Designing an antibody against a molybdopterin converting factor subunit

The target is the small subunit of a bacterial molybdopterin converting factor: MVKVTVKLFATLQTGRFEIRNEEFEDGVTVNDVMCKYGLTKGQVLLILINGRHADYETPLAQGDTVALFPPIGGG

The starting antibody Fv, numbered sequentially along each chain, is: VH: EVQLVESGGGLVQPGGSLRLSCAASGFTFSHYEMNWVRQAPGKGLEWVANINAYDGEQYYVDSVRGRFTISRDNAKNSLYLQMNSLRAEDTAVYYCARTDYKRDTATIVGFAYWGQGTLVTVSS VL: DIQMTQSPSTLSASVGDRVTITCRASQSIHKWLAWYQQKPRKAPKLLIYKASNLQSGVPSRFSGSGSGTEFTLTISSLQPDDFATYYCQQLDYLPYTFGGGTKVEIK

Co-folded model of the target and the binder:
Amino acid sequence: MVKVTVKLFATLQTGRFEIRNEEFEDGVTVNDVMCKYGLTKGQVLLILINGRHADYETPLAQGDTVALFPPIGGG
Amino acid sequence: EVQLVESGGGLVQPGGSLRLSCAASGFTFSHYEMNWVRQAPGKGLEWVANINAYDGEQYYVDSVRGRFTISRDNAKNSLYLQMNSLRAEDTAVYYCARTDYKRDTATIVGFAYWGQGTLVTVSS
Amino acid sequence: DIQMTQSPSTLSASVGDRVTITCRASQSIHKWLAWYQQKPRKAPKLLIYKASNLQSGVPSRFSGSGSGTEFTLTISSLQPDDFATYYCQQLDYLPYTFGGGTKVEIK
């Protein structure tokens, strides 16, 4: 099991949360975390793990902070 | 057509100040992180500063921290670099550049769009 | 700060040659690396993103490979238009540092 902090920005918080400490099985990816909260790939533009750029398939490790950001504006 | 046009370069004495501008068109400026990159004559590229699109947080390379200030005015589609306490080693062509992302993968690409640059010369 | 070391600094080649340029990061940058081409008095042009993805409009003779700390840009058959200076840039973590550049010159 790995313990991670999940941070959601802007419109991703609606109906969810801003920050939450979570526990996942070993090998959990960013996409797996998103699925738990009902987030789809079109809803996220930027993924950071510990301030570093990542993608949907990046595995999370013990103590990681994952930050998810939506596309900006309604253009 | 995305366009970025820098201005405000010129000759200035050490210790002086200049303000660079970058006028943006052809895209929704407020949606993009923007960067300044410089290139000293005959030298390589050096990333200088950026300002994000979410809350306007700024980052700087150590050599300019405390002397340069990046800012943006989304209503005017403009990016700025205020340069104070200028030194000879700040002599360079200064480019503005847009950070691009691949939306389908939520991944950073790099700088696909650049201006043509403006020359800053710091000399006694 | 993540240092990017590019080699060679200068490379002489002939039209038709296969050219390989290397870039080494001081710590893992995963795949977050871009390659740029720059001609004199021009702005850089993005060639490759995410280490191996060809930017739209870039000829297929350009390719990129690598991950972690070691990356390469390859030009499979050098053309006259390819004589330029090439830069790598890491985009893993701020500041987004560039390599020192590789000048490709005609032999």

All structures and effects on binding are computed predictions that no experiment has tested.

Trial 1. What happens on changing heavy isoleucine 108 to valine, in CDR-H3?

Result: The design ranks about the same. Both side chains rest against target His53, so this contact apparently does not need isoleucine's extra carbon. The starting sequence remains the working design.

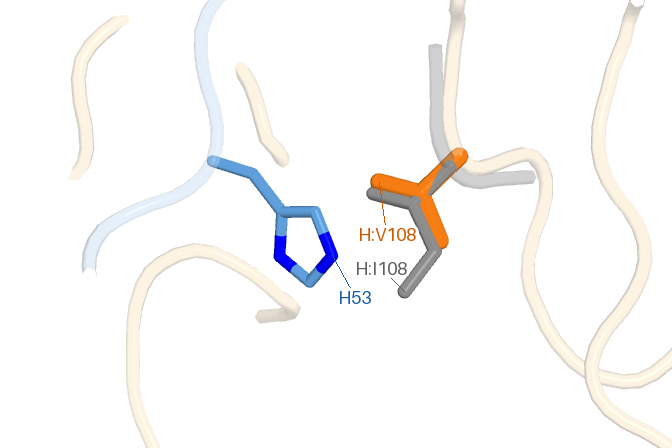
Heavy isoleucine 108 to valine beside target His53, with the old side chain gray, the new one orange and the target blue. The close-ups each come from a single predicted structure, whose polar contacts are dashed; a bond that most other predictions lack is treated as absent in the text.

Trial 2. What is the effect of changing heavy histidine 31 to asparagine, in CDR-H1?

Result: The substitution is predicted to be harmless, with no advantage. Histidine lies against target Ile72 and Gly73. Asparagine gives up Gly73 but still touches Ile72 and hydrogen-bonds to its backbone, seemingly an even trade. Histidine stays.

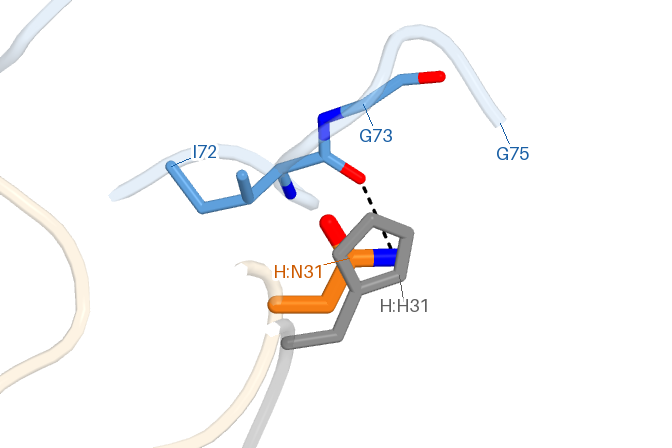
Heavy histidine 31 to asparagine, with target Ile72, Gly73 and Gly75.

Trial 3. How does the design fare on changing heavy isoleucine 108 to leucine together with light tyrosine 96 to tryptophan, in CDR-L3?

Result: It ranks worse, and both are dropped. The original residues meet target His53, isoleucine by packing and tyrosine by a hydrogen bond. Different branching or a larger ring might crowd that spot, but the variant cannot be placed reliably, and neither substitution can be singled out.

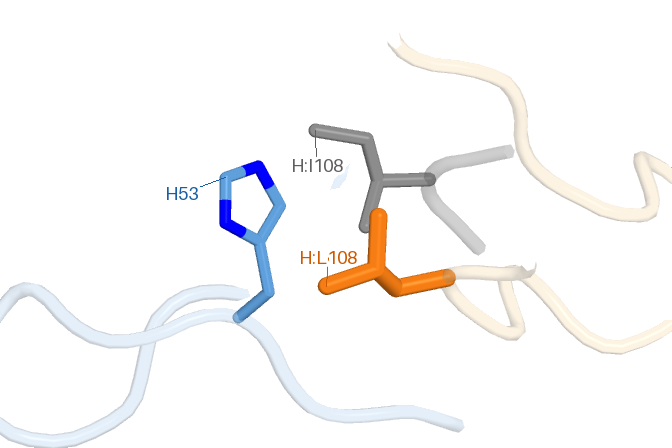
Heavy isoleucine 108 to leucine, with target His53.

Trial 4. What follows from changing heavy tyrosine 101 to glutamate, in CDR-H3?

Result: This is predicted to be harmful, so tyrosine stays. Its ring lies against Leu45 and Leu46 on a target strand. The variant's position is uncertain, but a carboxylate, which favors water, is plausibly a poor partner for those leucines.

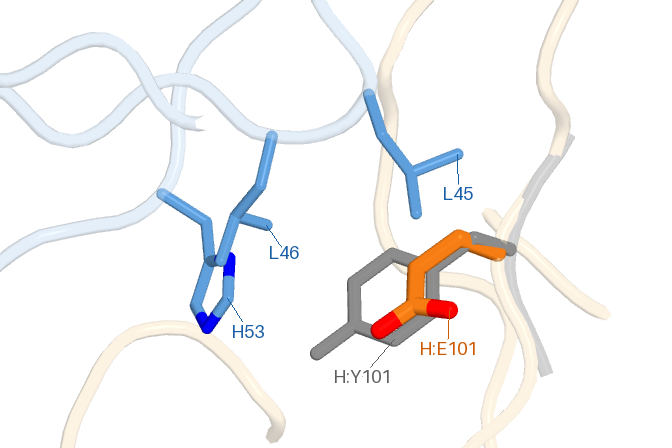
Heavy tyrosine 101 to glutamate, with target Leu45, Leu46 and His53.

Trial 5. What about changing heavy tyrosine 54 to lysine, in CDR-H2?

Result: Lysine ranks worse and is not kept. Tyrosine contacts target Phe69 and Ile72 and hydrogen-bonds to the backbone of Pro70. No dependable model of the variant emerges, though a flexible, charged chain probably covers this nonpolar patch less well than a ring.

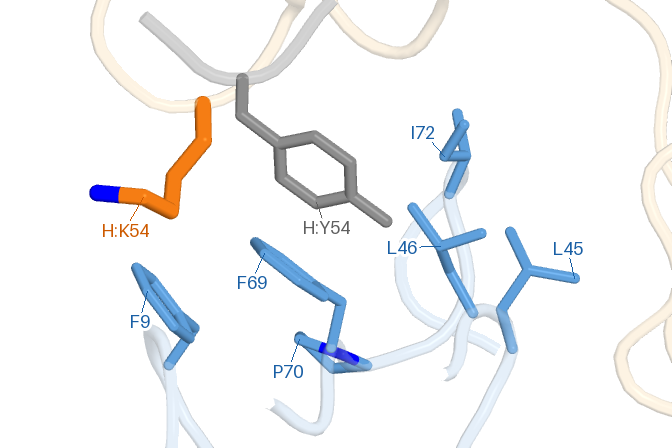
Heavy tyrosine 54 to lysine, with target residues including Phe69, Pro70 and Ile72.

Trial 6. What happens on changing heavy alanine 53 to tyrosine, also in CDR-H2?

Result: The substitution is predicted to be helpful and enters the working design. Alanine only grazes target Ile72, whereas tyrosine reaches Leu45, Ile72 and Gly73 and hydrogen-bonds to the Pro70 backbone. Neighboring heavy Tyr54 loses its own Pro70 bond and Ile72 contact. The new ring seems to take over those roles while covering more surface.

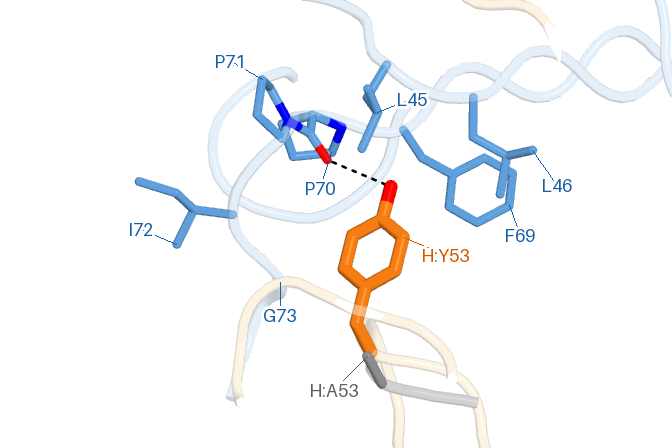
Heavy alanine 53 to tyrosine, with target residues including Leu45, Pro70, Ile72 and Gly73.

Trial 7. How does changing heavy tyrosine 53 to valine compare?

Result: Valine ranks worse, and Tyr53 stays. The short side chain touches only target Ile72, while heavy Tyr54 recovers its Pro70 bond and Ile72 contact. This resembles the arrangement with alanine, suggesting that the position needs reach as well as nonpolar character.

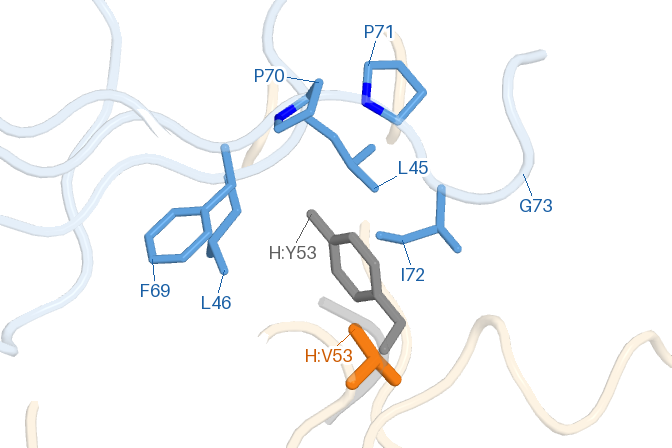
Heavy tyrosine 53 to valine, with target residues including Leu45, Pro70, Ile72 and Gly73.

Trial 8. What is the effect of changing light tyrosine 93 to methionine, in CDR-L3?

Result: The design ranks better, and Met93 is carried forward. Tyrosine touches Gly51 and Arg52 in a target loop, and methionine only Arg52. A flexible chain may fit more easily along the arginine, but the contacts alone do not explain the gain.

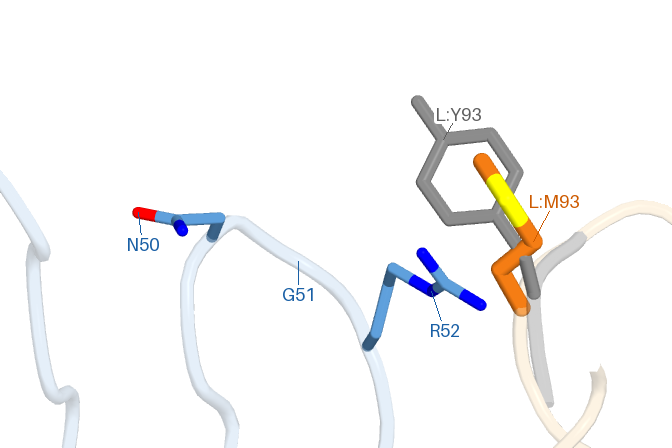
Light tyrosine 93 to methionine, with target Asn50, Gly51 and Arg52.

Trial 9. What follows from changing heavy alanine 106 to proline, in CDR-H3?

Result: Proline is predicted to be harmful and is set aside. Alanine nestles among target Val44, Leu45, Ile47 and Tyr56. Proline loses Val44, and heavy Thr107 comes away from target Asp55. Light Lys50 gains a salt bridge to Asp55 and light Tyr96 settles against target His53, evidently without compensating. Proline's rigid ring may distort a closely fitted loop.

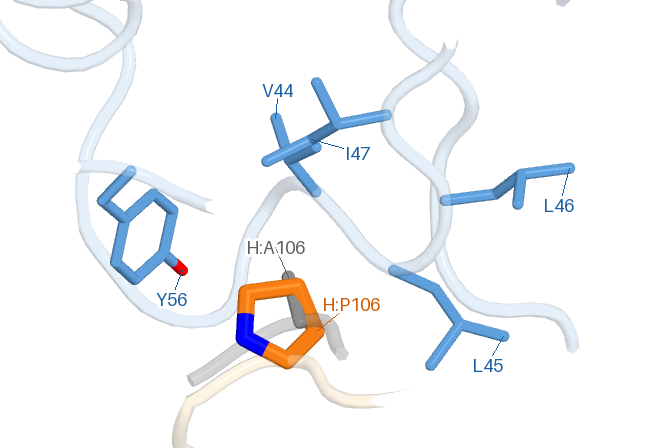
Heavy alanine 106 to proline, with target residues including Val44, Leu45, Ile47 and Tyr56.

Trial 10. What about changing heavy alanine 106 to glutamate?

Result: This ranks far worse, so alanine stays. The variant has no trustworthy placement, but glutamate would bring bulk and charge into the largely nonpolar niche that alanine occupies. Together with proline, it suggests that the site has little room to spare.

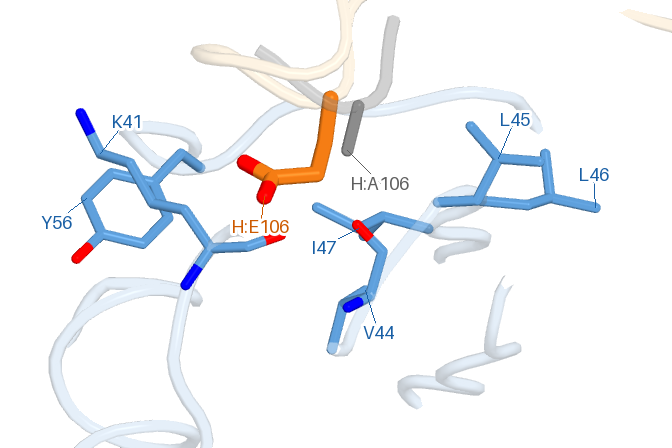
Heavy alanine 106 to glutamate, with target residues including Val44, Leu45, Ile47 and Tyr56.

Trial 11. What happens on changing light leucine 91 to threonine, in CDR-L3?

Result: The ranking is essentially unchanged, and leucine stays. Either residue only brushes target His53, so a smaller, more polar side chain apparently has little to gain or lose.

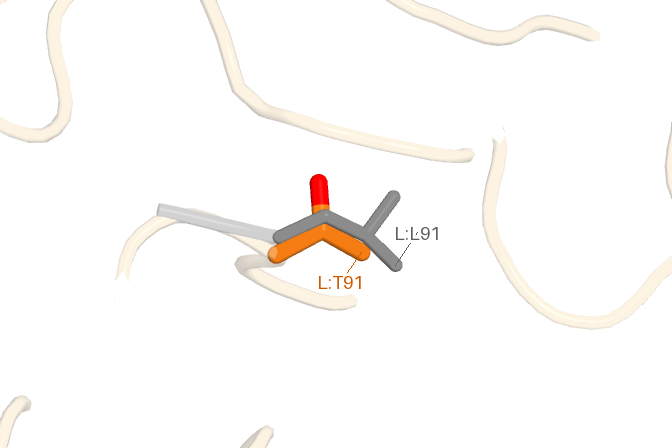
Light leucine 91 to threonine, with no target residue near enough to be drawn.

Trial 12. How does the design fare on changing heavy tyrosine 101 to aspartate?

Result: It ranks far worse, and aspartate is discarded. Tyrosine now contacts target Leu45, Leu46 and His53, while aspartate reaches only Leu45. Heavy Thr107 also leaves target Asp55. The light chain gains contacts, Lys50 with Asp55 and both Leu91 and Tyr96 with His53, to no avail. As with glutamate, negative charge and shorter reach are likely causes.

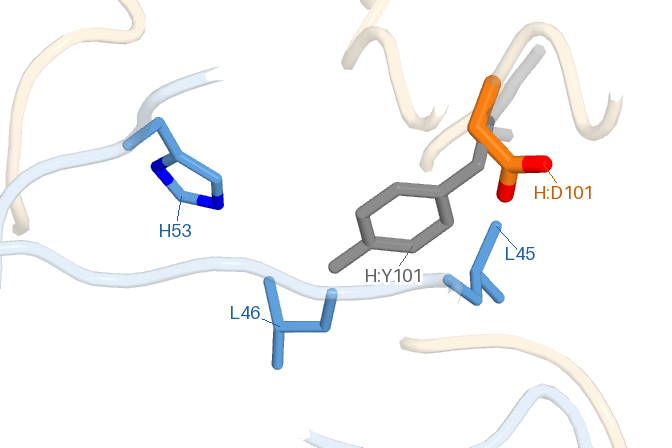
Heavy tyrosine 101 to aspartate, with target Leu45, Leu46 and His53.

Trial 13. What is the effect of changing heavy tyrosine 101 to arginine together with heavy phenylalanine 111 to methionine, both in CDR-H3?

Result: The pair ranks far better and joins the working design. Arginine gives up target Leu46, keeps Leu45 and hydrogen-bonds to His53, where tyrosine only packs. Its long stem and polar tip may suit that mixed surface. Neither residue at heavy 111 contacts the target consistently, but an indirect effect on the loop is possible, so the credit belongs to the pair.

The surroundings shift too. Heavy Thr105 forms a backbone hydrogen bond with target Tyr56, heavy Thr107 hydrogen-bonds to target Asp55, and light Lys50 replaces light Lys31 as Asp55's salt-bridge partner. Heavy Tyr53 leaves target Leu45, and light Tyr96 loses its bond to target His53.

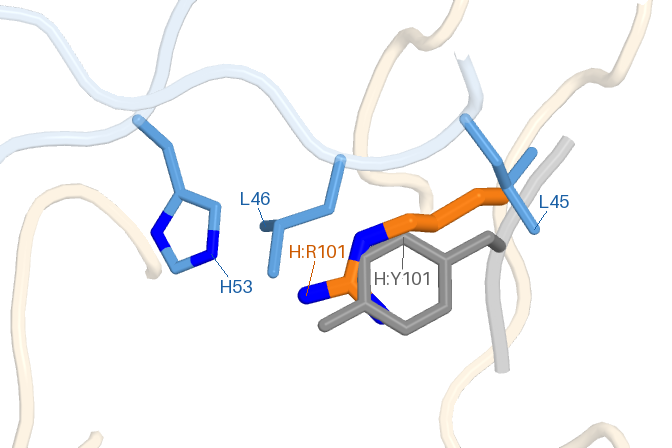
Heavy tyrosine 101 to arginine, with target Leu45, Leu46 and His53.

Trial 14. What follows from changing heavy threonine 105 to glycine, in CDR-H3?

Result: Glycine is predicted to be very harmful, and threonine stays. Thr105 bonds backbone to backbone with target Tyr56. Glycine could in principle do likewise, but its flexibility may unsettle the loop. The modeled complex is too uncertain to confirm this.

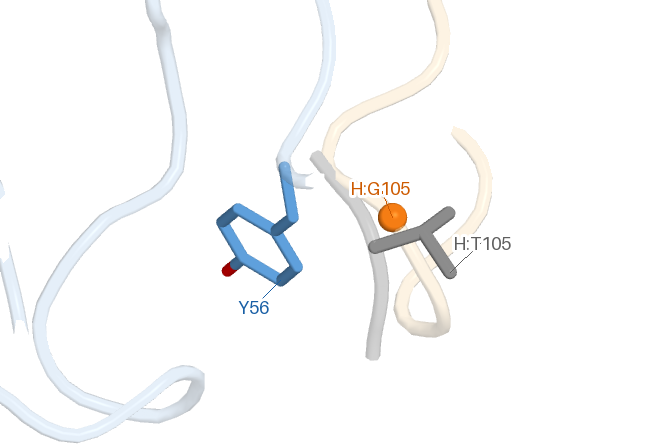
Heavy threonine 105 to glycine, with target Tyr56.

Trial 15. What about changing light isoleucine 29 to leucine, in CDR-L1, together with light leucine 91 to arginine?

Result: The design ranks far worse, and neither is kept. Light 29 stays at the fringe of target Arg52, while light 91 loses the backbone hydrogen bond it now makes to target His53. Heavy Arg101 and light Asp92 also lose bonds to His53, and Asp92 stops packing against Arg52. New contacts from light His30 to Arg52 and light Tyr96 to His53 do not compensate. Disruption of this network probably matters, though either substitution could be responsible.

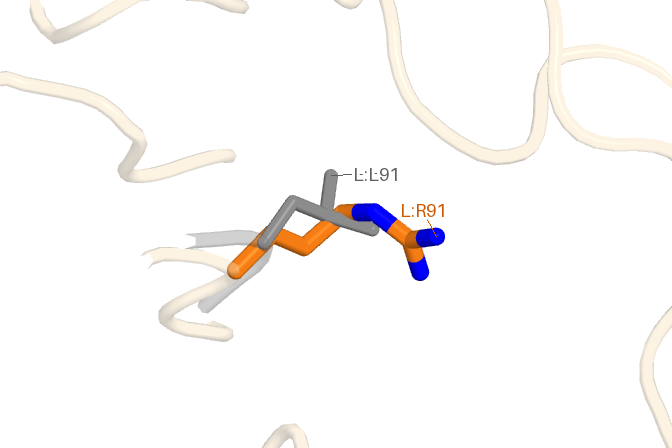
Light leucine 91 to arginine, with no target residue near enough to be drawn.

Trial 16. What happens on changing heavy tyrosine 53 to histidine together with heavy aspartate 104 to asparagine, in CDR-H3?

Result: The combination ranks worse and is dropped. Tyrosine now lies against target Leu46, Pro71 and Ile72 and bonds to the Pro70 backbone. Histidine offers only a hydrogen bond to the Pro71 backbone. Heavy 104 remains marginally near target Lys41 and Tyr56, and heavy Thr107 loses its packing against target Asp55. Reduced coverage at heavy 53 would fit the valine result, but is not isolated here.

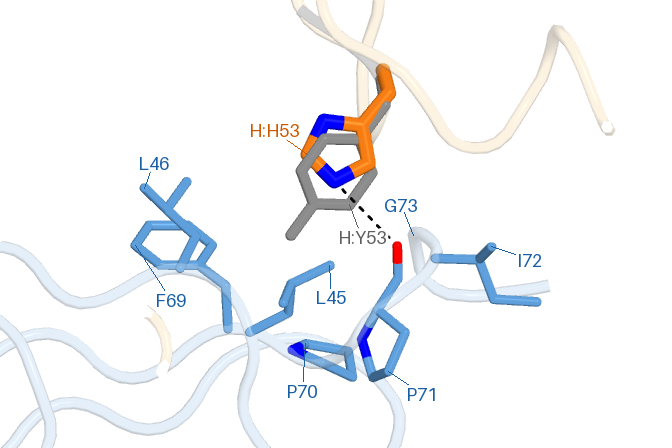
Heavy tyrosine 53 to histidine, with target residues including Leu46, Pro70, Pro71 and Ile72.

Trial 17. How does the design fare on changing light tyrosine 96 to glutamate?

Result: The substitution is predicted to be harmless but brings no gain, so tyrosine stays. Its ring rests against target His53, which glutamate hardly reaches, and light Asp92 loses a backbone hydrogen bond to that histidine. The contacts do not explain why these losses are tolerated.

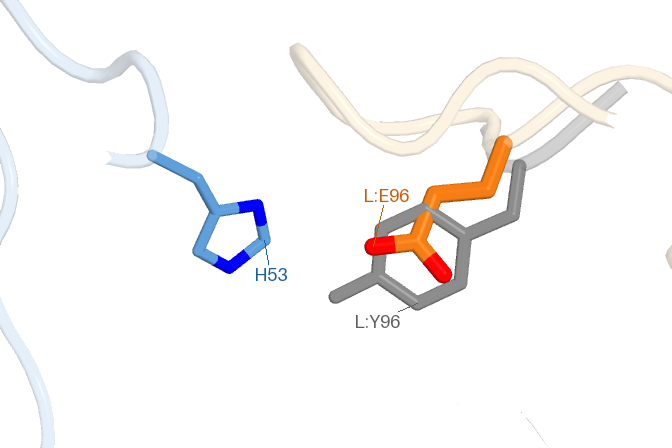
Light tyrosine 96 to glutamate, with target His53.

Trial 18. What is the effect of changing heavy histidine 31 to leucine?

Result: Leucine ranks about level with histidine and is not adopted. It keeps target Ile72 and adds Pro71, while heavy Tyr53 shifts from Pro71 to Leu45. The contacts seem to be redistributed with little net benefit.

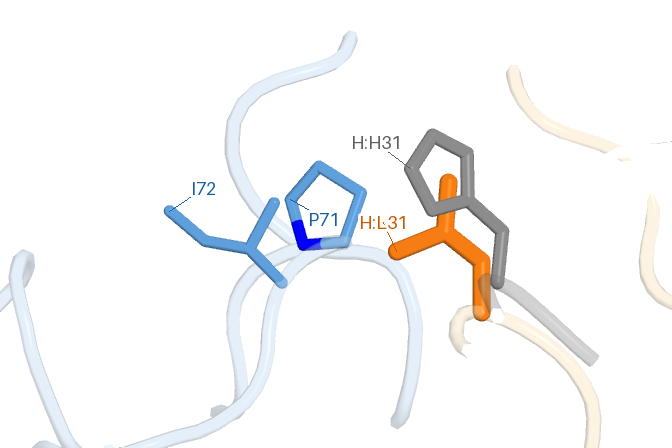
Heavy histidine 31 to leucine, with target Pro71 and Ile72.

The best design overall is the working design from trial 13, which ranks far better than the start and has a confidently predicted interface. It carries heavy alanine 53 to tyrosine, heavy tyrosine 101 to arginine, heavy phenylalanine 111 to methionine and light tyrosine 93 to methionine.

Its sequence is: VH: EVQLVESGGGLVQPGGSLRLSCAASGFTFSHYEMNWVRQAPGKGLEWVANINYYDGEQYYVDSVRGRFTISRDNAKNSLYLQMNSLRAEDTAVYYCARTDRKRDTATIVGMAYWGQGTLVTVSS VL: DIQMTQSPSTLSASVGDRVTITCRASQSIHKWLAWYQQKPRKAPKLLIYKASNLQSGVPSRFSGSGSGTEFTLTISSLQPDDFATYYCQQLDMLPYTFGGGTKVEIK

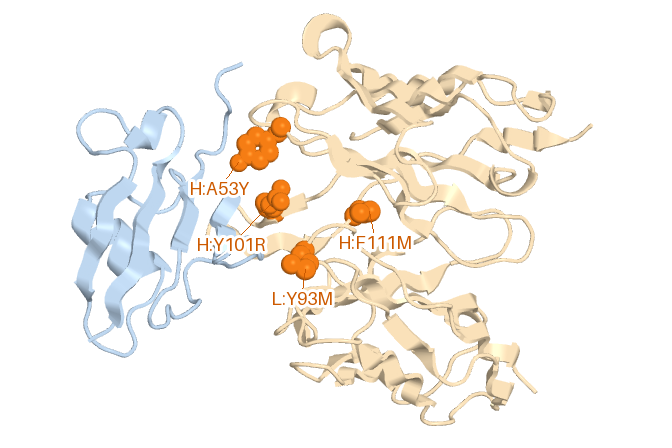
The whole final complex, with the target pale blue, the binder pale orange and side chains that differ from the start as orange spheres.

Over the target's nonpolar surface at Leu46 and Phe69 through Ile72, the predictions favor large aromatic side chains, with tyrosines at heavy 53 and 54. Beside target Leu45, Ile47 and Tyr56, they favor a small alanine at heavy 106, with Thr105 supplying a backbone bond. Between target Leu45 and His53, they favor a long hydrogen-bond donor, heavy Arg101, tested only alongside heavy Met111.

The target loop from Arg52 to Glu57 is met by complementary charges and hydrogen bonds, though these are mostly not tested individually. Light Asp92 pairs with Arg52, light Lys50 pairs with Asp55 and Glu57, heavy Thr107 bonds to Asp55, and light Trp32 covers His53 through Asp55. Beside Arg52, methionine is favored over tyrosine at light 93.

Heavy 31 tolerates asparagine or leucine, heavy 108 valine, light 91 threonine and light 96 glutamate. The predictions argue against acidic residues at heavy 101 or 106, proline at heavy 106, glycine at heavy 105, small side chains at heavy 53, lysine at heavy 54, and changes that dismantle the network around target Arg52 and His53.